# A nanobody against a grass Alba-like protein

The target is a DNA/RNA-binding protein with an Alba-like domain, from the grass family (Poaceae).

Target sequence: MEEVTEGVNNLAITEPHKKNRIQVSNTKKPLFFYVNLAKRYMQQHEEVELSALGMAIATVVTVAEILKNNGLAVEKKIMTSTVDVKDDSRSRPIQKAKIEIVLGKTEKFDELMAAADEEREAAKAAEEQS

The binder is a nanobody, numbered sequentially along its chain rather than by an antibody scheme.

Starting sequence: QVQLVESGGRLVQTGGSLRLSCAASGDVSRIHVSGWFRQAPGKEREFVAAIVIKYGSTYYADSVAGRFTISRDNAKNTVALQMNSLKPEDTAIYYCAAFVLNPRGNLEVYWGQGTQVTVSS

Computed backbone of the complex, before any changes:
């Protein structure tokens, strides 16, 4: 089995990137960045895949919970694994736990997103009438 | 700062049950997620279970789902892991983790020292 790493960075020519996947690993981005990104991906793709390594698992489960408690998402799948990560400051690779959570839209997702859009348009229209 | 102290690890027989406890002290009101990770001999630390404090929702690794239950005790700022139907492959050092939201909106982790669980045939 050949690795397909050669040439990928140069041309991004053929790598099927998952447009609905959010990868979280020791990022400095705030929690709401991921919440909003997940909403956008569900709107565009029906599902969002959240993945995290090590301590970033807490971020991913928190994002998933926010979306579920807001009525926007249901949990489709949870998968765990262990992956090796190379660390130049160590003589041995570090292994980290990985979690993947797949969230799908609820039946109310489109309704809730449309209602929010209507509120924005109504407020904009009222502002223009003043 | 958050300090975590685990307890309850010991030797048990296959099919047995065991309850681990993790007491948190310090800035405990800032804990958003509590969880358990484990490290088996010759393996890396792996996710076991998590509880989101605000919502009470729980998450489990597939390998322990249906057998392990994470819970919290509001009165004592403790988190517990009830482990039923134990198997030899559950043998590991179990670590409590607390994830605290920092001012920048990121979760940072605090670990306990670990407690040994050994499941014999």
């Amino acid at each position: 089995m050949e690795e397909v790493t050669e040439g990928v960075n140069n041309l991004a020519i053929t790598e099927p990137h998952k447009k609905n996947r959010i990868q979280v690993s020791n990022t400095k981005k705030p929690l709401f960045f991921y919440v909003n990104l997940a909403k956008r991906y569900m709107q565009q793709h029906e599902e969002v895949e959240l993945s995290a390594l090590g301590m970033a698992i807490a971020t991913v489960v928190t994002v998933a919970e926010i979306l579920k408690n807001n009525g926007l998402a249901v949990e489709k799948k949870i998968m765990t694994s262990t992956v090796d990560v190379k660390d130049d400051s160590r003589s041995r690779p570090i292994q980290k736990a990985k979690i993947e959570i797949v969230l799908g839209k609820t039946e109310k997702f489109d309704e809730l997103m449309a209602a929010a859009d209507e509120e924005r348009e109504a407020a904009k229209a009222a502002e223009e009438q003043s | 700062q958050v300090q975590l102290v685990e307890s309850g690890g010991r030797l048990v027989q296959t099919g047995g049950s065991l309850r681990l406890s993790c007491a948190a002290s310090g800035d405990v009101s800032r804990i958003h997620v509590s969880g358990w990770f484990r490290q088996a001999p010759g393996k890396e630390r792996e996710f076991v279970a998590a509880i989101v404090i605000k919502y009470g929702s729980t998450y489990y690794a597939d390998s322990v789902a249906g057998r392990f239950t994470i819970s919290r005790d509001n009165a004592k700022n403790t988190v517990a892991l009830q482990m039923n139907s134990l198997k030899p492959e559950d043998t590991a050092i179990y670590y409590c983790a607390a994830f605290v939201l920092n001012p920048r909106g990121n979760l940072e982790v605090y670990w306990g020292q670990g407690t040994q669980v050994t499941v014999s045939s």

The target's site centers on a helix running from M55 to N69, nonpolar near its start and polar at E65, K68 and N69. Strands bearing I78, I99 and I101 lie on one side, and the stretch from K28 to L31 on the other. All structures and binding outcomes here are computed, not measured. Each variant is compared with the parent sequence, the best design up to that point.

## V to M at position 33, V to I at position 109

With M33 and I109 in place, the binder is predicted to bind about as well. M33 in CDR1 rests on the target's A58 and V61, and I109 in CDR3 on its M55, just as the valines do. The larger side chains find no new partners, and the parent sequence stays.

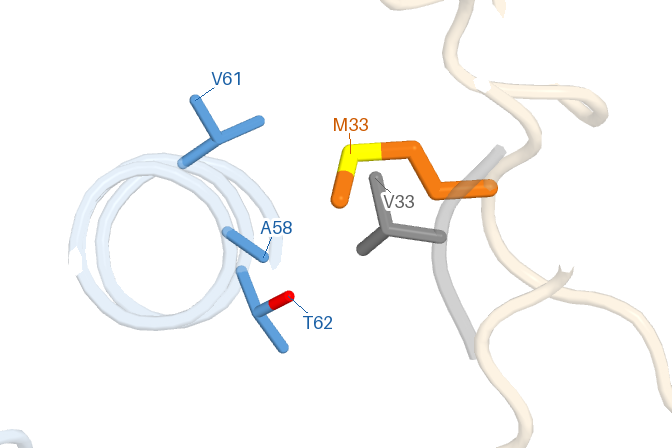
V to M at position 33 near A58, V61 and T62, with the old side chain gray, the new one orange and target residues blue. Dashes in these pictures mark polar contacts in a single prediction; only those that persist from model to model count as bonds in the text.

## V to F at position 33, Y to W at position 59

With F33 and W59, the predicted association deteriorates sharply, and no reliable bound arrangement emerges. In the parent sequence, Y59 of CDR2 lies against the target's V61, E65, I78 and I101 and hydrogen-bonds to E65 and K68. Tryptophan lacks that hydroxyl, and either larger side chain could crowd the interface. Both mutations are dropped.

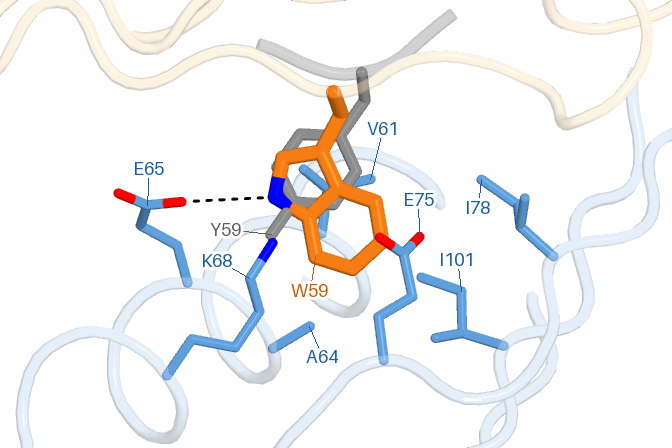
Y to W at position 59, with target V61, E65, K68, I78 and I101.

## Y to G at position 55

Given glycine at position 55, the binder is expected to bind far more strongly. The CDR2 tyrosine leans on the target's E65 and N69, whereas glycine only grazes E65. Elsewhere, binder V52 gains contact with V61, S57 bonds to K68 and framework F47 reaches A97. Removing the rigid ring may let the loop settle better against the helix. This variant becomes the parent sequence.

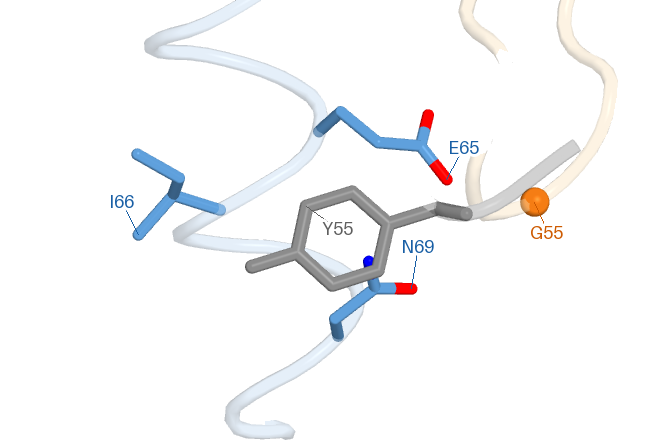
Y to G at position 55, with target E65, I66 and N69.

## Y to M at position 59

Methionine at position 59 greatly loosens the modelled grip. Here the parent's tyrosine spans the target's V61, I78, I99 and I101 and hydrogen-bonds to E75, while methionine retains only V61. Binder E44, S57 and D62 also lose polar contacts. A broad ring with a polar tip evidently suits this patch better than a flexible chain, and Y59 stays.

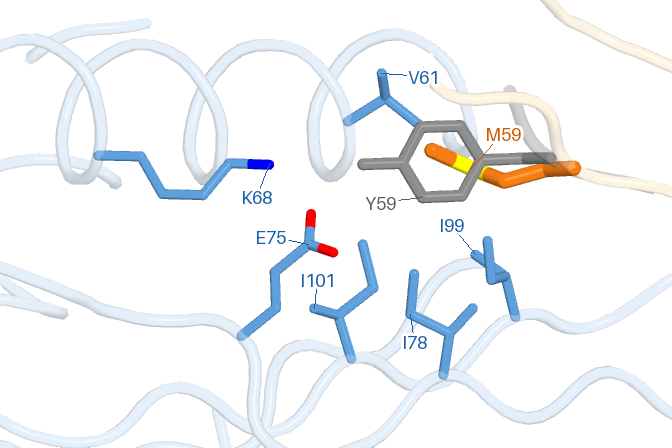
Y to M at position 59, with target V61, E75, I78, I99 and I101.

## K to I at position 54, G to P at position 105, L to K at position 107

This variant is classed as strongly affinity-reducing by prediction. I54 remains as marginal as the lysine, but CDR3 loses much of its hold. Proline has no amide hydrogen and restricts the backbone, and the bond from binder position 105 to the target's L31 disappears. K107 abandons leucine's contacts with A58 and T59, while binder F99 and V109 leave the target's M55. Either CDR3 mutation could be responsible, and none of the three is kept.

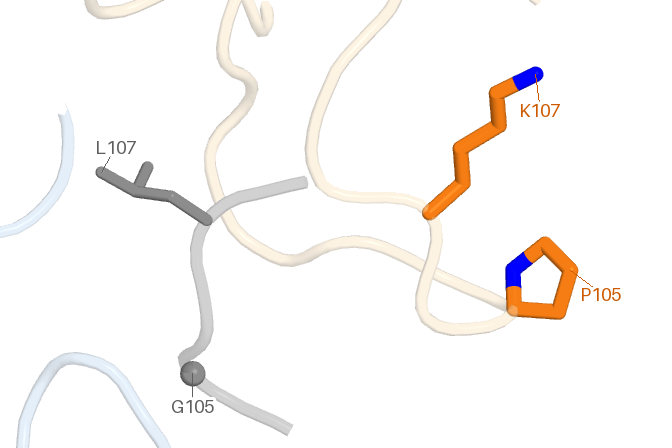
L to K at position 107 and G to P at position 105, with the old binder laid onto the new pose.

## K to R at position 54

With R54 in place, predicted binding is about the same. Lysine only brushes the target's E65 and N69, while arginine keeps the charge and rests against N69. This peripheral contact appears to add little, so the parent sequence stands.

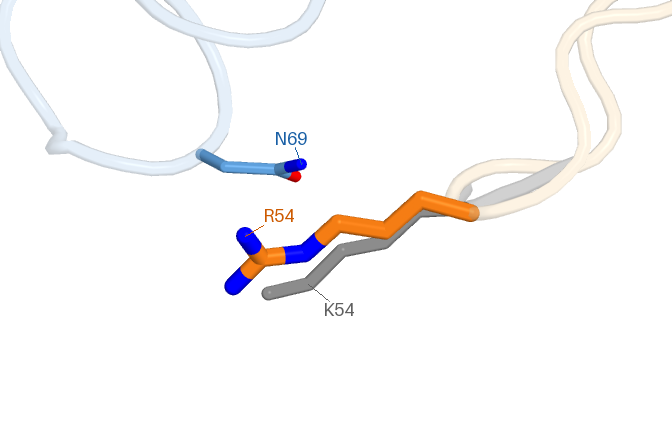
K to R at position 54, beside target N69.

## G to K at position 56, N to D at position 106, L to Q at position 107

With these mutations, the modelled association weakens greatly. Binder K56 finds no lasting partner, and D106, like the asparagine, only skims the target. Q107 trades leucine's packing on A58 and T59 for contact with L31 and hydrogen bonds to T59 and T62. Those bonds may not repay burying a polar group, though the other mutations could also cost. All are discarded.

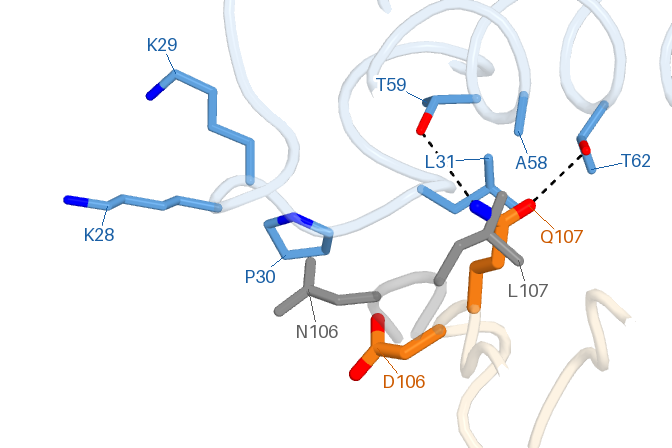
L to Q at position 107 and N to D at position 106, with target K28 to L31, A58, T59 and T62.

## V to I at position 52

If V52 becomes isoleucine, the binder is expected to bind less strongly. Both residues touch the target's V61 and E65, but binder S57 now loses its bond to K68, and Y59 its contact with I101. The extra carbon may push CDR2 slightly out of place. Valine is retained.

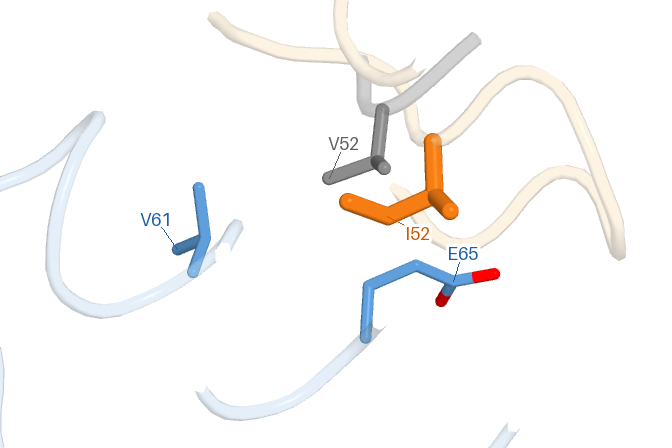
V to I at position 52, with target V61 and E65.

## K to Y at position 54, S to T at position 57, G to Q at position 105

These mutations loosen the predicted grip considerably. Binder Y54 gains packing on N69, and Q105 keeps the backbone bond to L31. However, T57 loses serine's hydrogen bonds to the target's E65 and K68, and the salt bridge from binder E44 to R90 disappears. Threonine's methyl may misdirect its hydroxyl, but that effect is not isolated. The parent sequence stays.

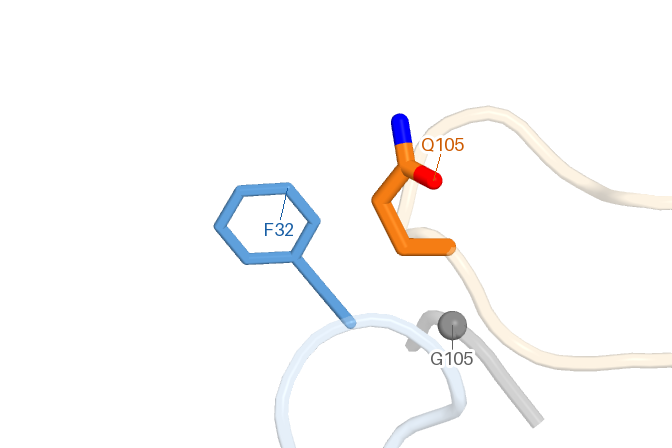
G to Q at position 105, beside target F32.

## V to T at position 28, V to T at position 52, N to T at position 106

This variant is predicted to be affinity-enhancing. Binder T52, nearly valine's shape, preserves the packing on V61 and E65 and adds a hydrogen bond to E65. Position 28 stays clear of the target, and position 106 touches it only lightly. The new bond is the likeliest explanation, although unproven, and all three threonines enter the parent sequence.

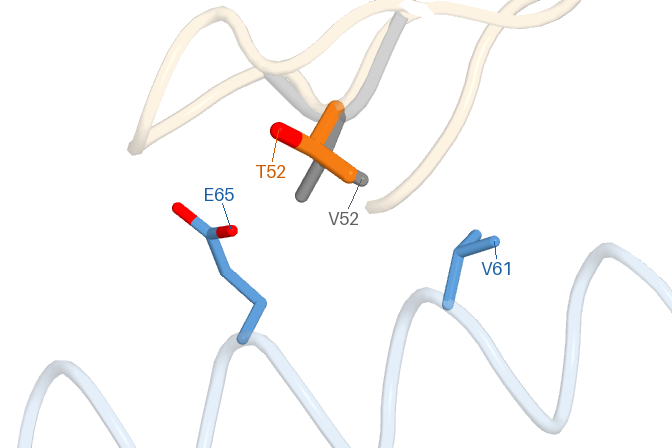
V to T at position 52, with target V61 and E65.

## G to M at position 55, P to R at position 103

With M55 and R103 in place, the binder is predicted to bind better. Its methionine keeps glycine's backbone bond to E65 and lies across the target's E65, K68 and N69, while binder K54 gains its own backbone bond to E65. A flexible chain may fit where tyrosine's ring fits poorly. Position 103 has no stable contact before or after, but could influence CDR3's shape. Both mutations are carried forward.

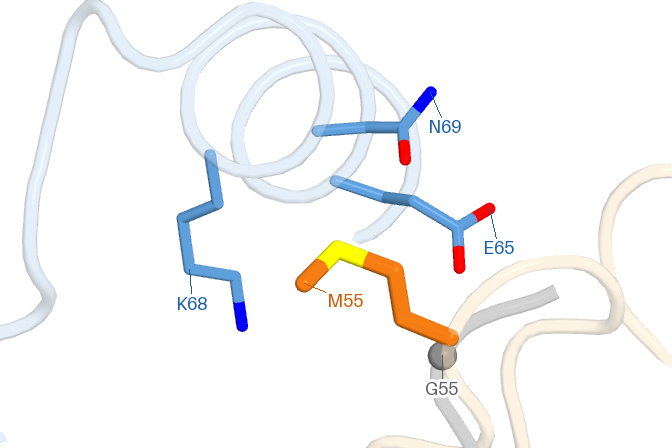
G to M at position 55, with target E65, K68 and N69.

## V to W at position 33, K to H at position 54, M to S at position 55

With these mutations, the computed association deteriorates despite new hydrogen bonds: binder W33 to T62, H54 to N69, and S55 to E65 and K68. Methionine's packing is gone, binder T52 leaves V61, and D62 loses its bonds to the target's T82. The losses seem to outweigh the gains, and the variant is set aside.

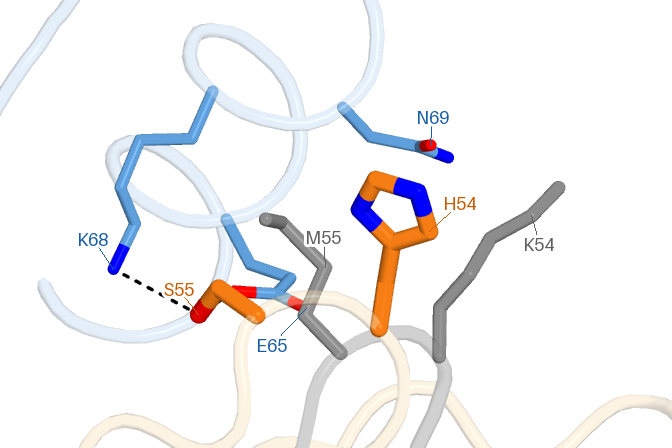
M to S at position 55 and K to H at position 54, with target E65, K68 and N69.

## K to R at position 54, Y to M at position 59, G to N at position 105

So edited, the binder is expected to bind far less strongly. Its R54 exchanges the backbone bond to E65 for a bond to N69, and N105 keeps the bond to L31 while touching P30. M59 loses the target's I99 and E75. Given its earlier effect alone, that methionine is the leading suspect. Nothing is kept.

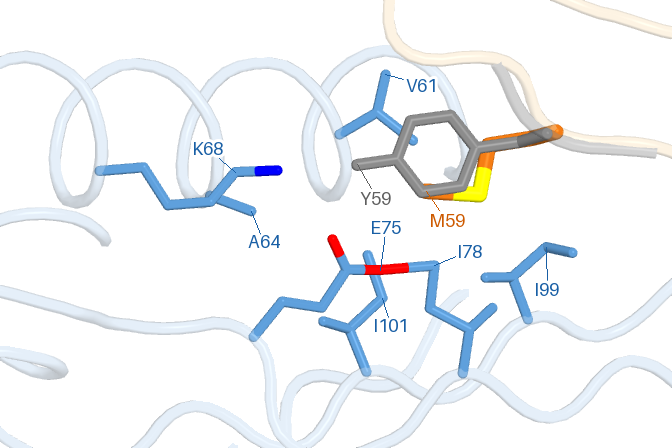
Y to M at position 59, with target V61, E75, I78, I99 and I101.

## G to N at position 105, L to S at position 107

This pair loosens the modelled grip. Binder N105 retains the backbone bond to L31 and touches the target's F32, but S107 loses A58 and scarcely reaches T59. Serine is probably too small and polar to replace leucine, though asparagine may contribute. The parent sequence is unchanged.

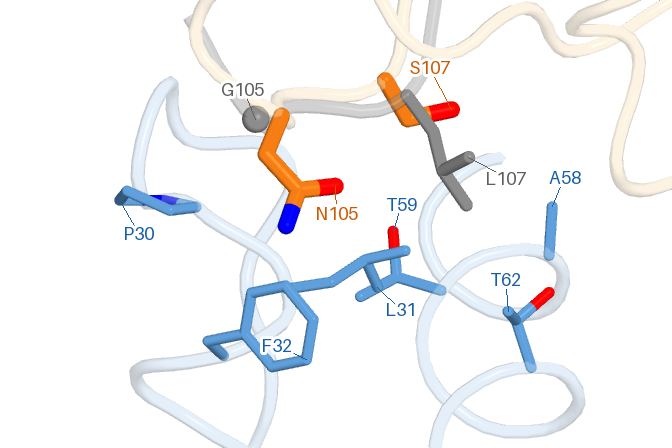
G to N at position 105 and L to S at position 107, with target P30 to F32, A58, T59 and T62.

## F to L at position 99, G to L at position 105

Prediction classes this variant as strongly affinity-reducing. Binder L99 keeps the target's A58 but loses its M55, which the phenyl ring reaches. L105 touches F32 but forfeits the backbone bond to L31. Either loss could unsettle CDR3, and both mutations are dropped.

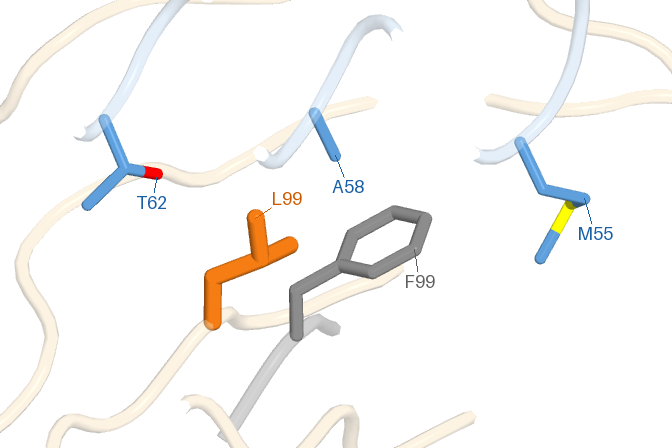
F to L at position 99, with target M55, A58 and T62.

## V to T at position 33

With T33 in place, predicted binding is essentially unchanged. The binder trades valine's packing on the target's V61 for a hydrogen bond to T62, apparently an even exchange at this border between nonpolar and polar surface. V33 stays.

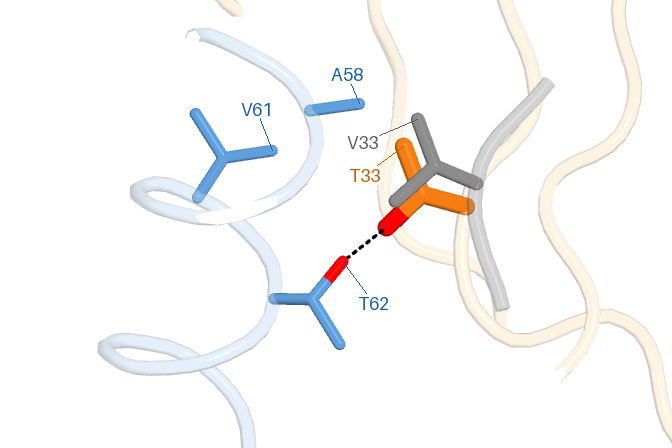
V to T at position 33, with target A58, V61 and T62.

## M to L at position 55, F to S at position 99

With L55 and S99, the predicted association falls off steeply. Leucine reproduces the contacts of the binder's methionine, whereas serine loses the target's M55 and hardly meets A58. This points to the missing aromatic ring, without proving it. Neither mutation is kept.

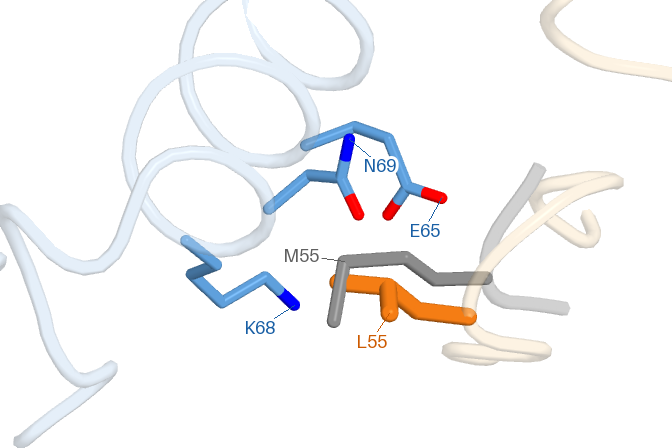
M to L at position 55, with target E65, K68 and N69.

## K to R at position 54, L to K at position 107

Carrying R54 and K107, the binder is expected to bind much less strongly. K107 bonds to the target's backbone at T27 and K29 and still touches T59, but gives up A58. R54 keeps its backbone bond to E65 and was neutral in an earlier parent sequence, so replacing leucine with a charged residue is the more probable cause. The variant is not retained.

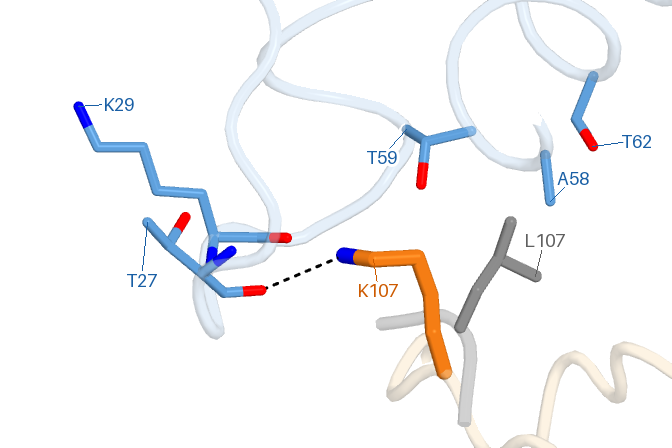
L to K at position 107, with target T27, K29, A58, T59 and T62.

## The resulting design

The best design carries T28, T52, M55, R103 and T106. It is predicted to bind far better than the starting sequence, with a confidently modelled interface.

Final sequence: QVQLVESGGRLVQTGGSLRLSCAASGDTSRIHVSGWFRQAPGKEREFVAAITIKMGSTYYADSVAGRFTISRDNAKNTVALQMNSLKPEDTAIYYCAAFVLNRRGTLEVYWGQGTQVTVSS

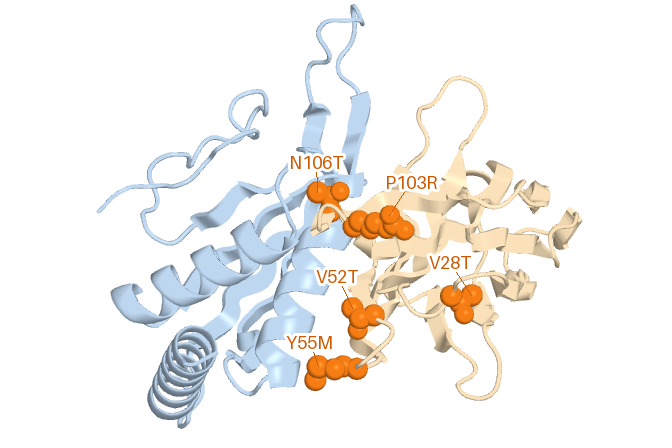
The final complex, with the target pale blue, the binder pale orange and side chains that differ from the start as orange spheres.

## What the target asks of a binder

The predictions favor hydrophobic cover over the start of the helix: binder F99 on the target's M55 and A58, and L107 on A58 and T59. Every variant replacing either fares worse, as does every variant replacing G105, whose backbone bonds to L31, although these mutations always come with others.

In CDR2, the predictions favor tyrosine at position 59, bridging helix and strands and bonding to E75. Toward the target's E65, K68 and N69, they favor a small residue at 52, preferably threonine, a flexible methionine at 55 and serine at 57. Framework E44, F47 and D62 extend the contact but are untested, while positions 33, 54 and 109 tolerate modest changes.

The choices to avoid, by these predictions, are tyrosine at 55, extra bulk at 52, methionine at 59, and probably small or polar residues at 99 and 107. An added hydrogen bond looks most useful when the existing packing survives.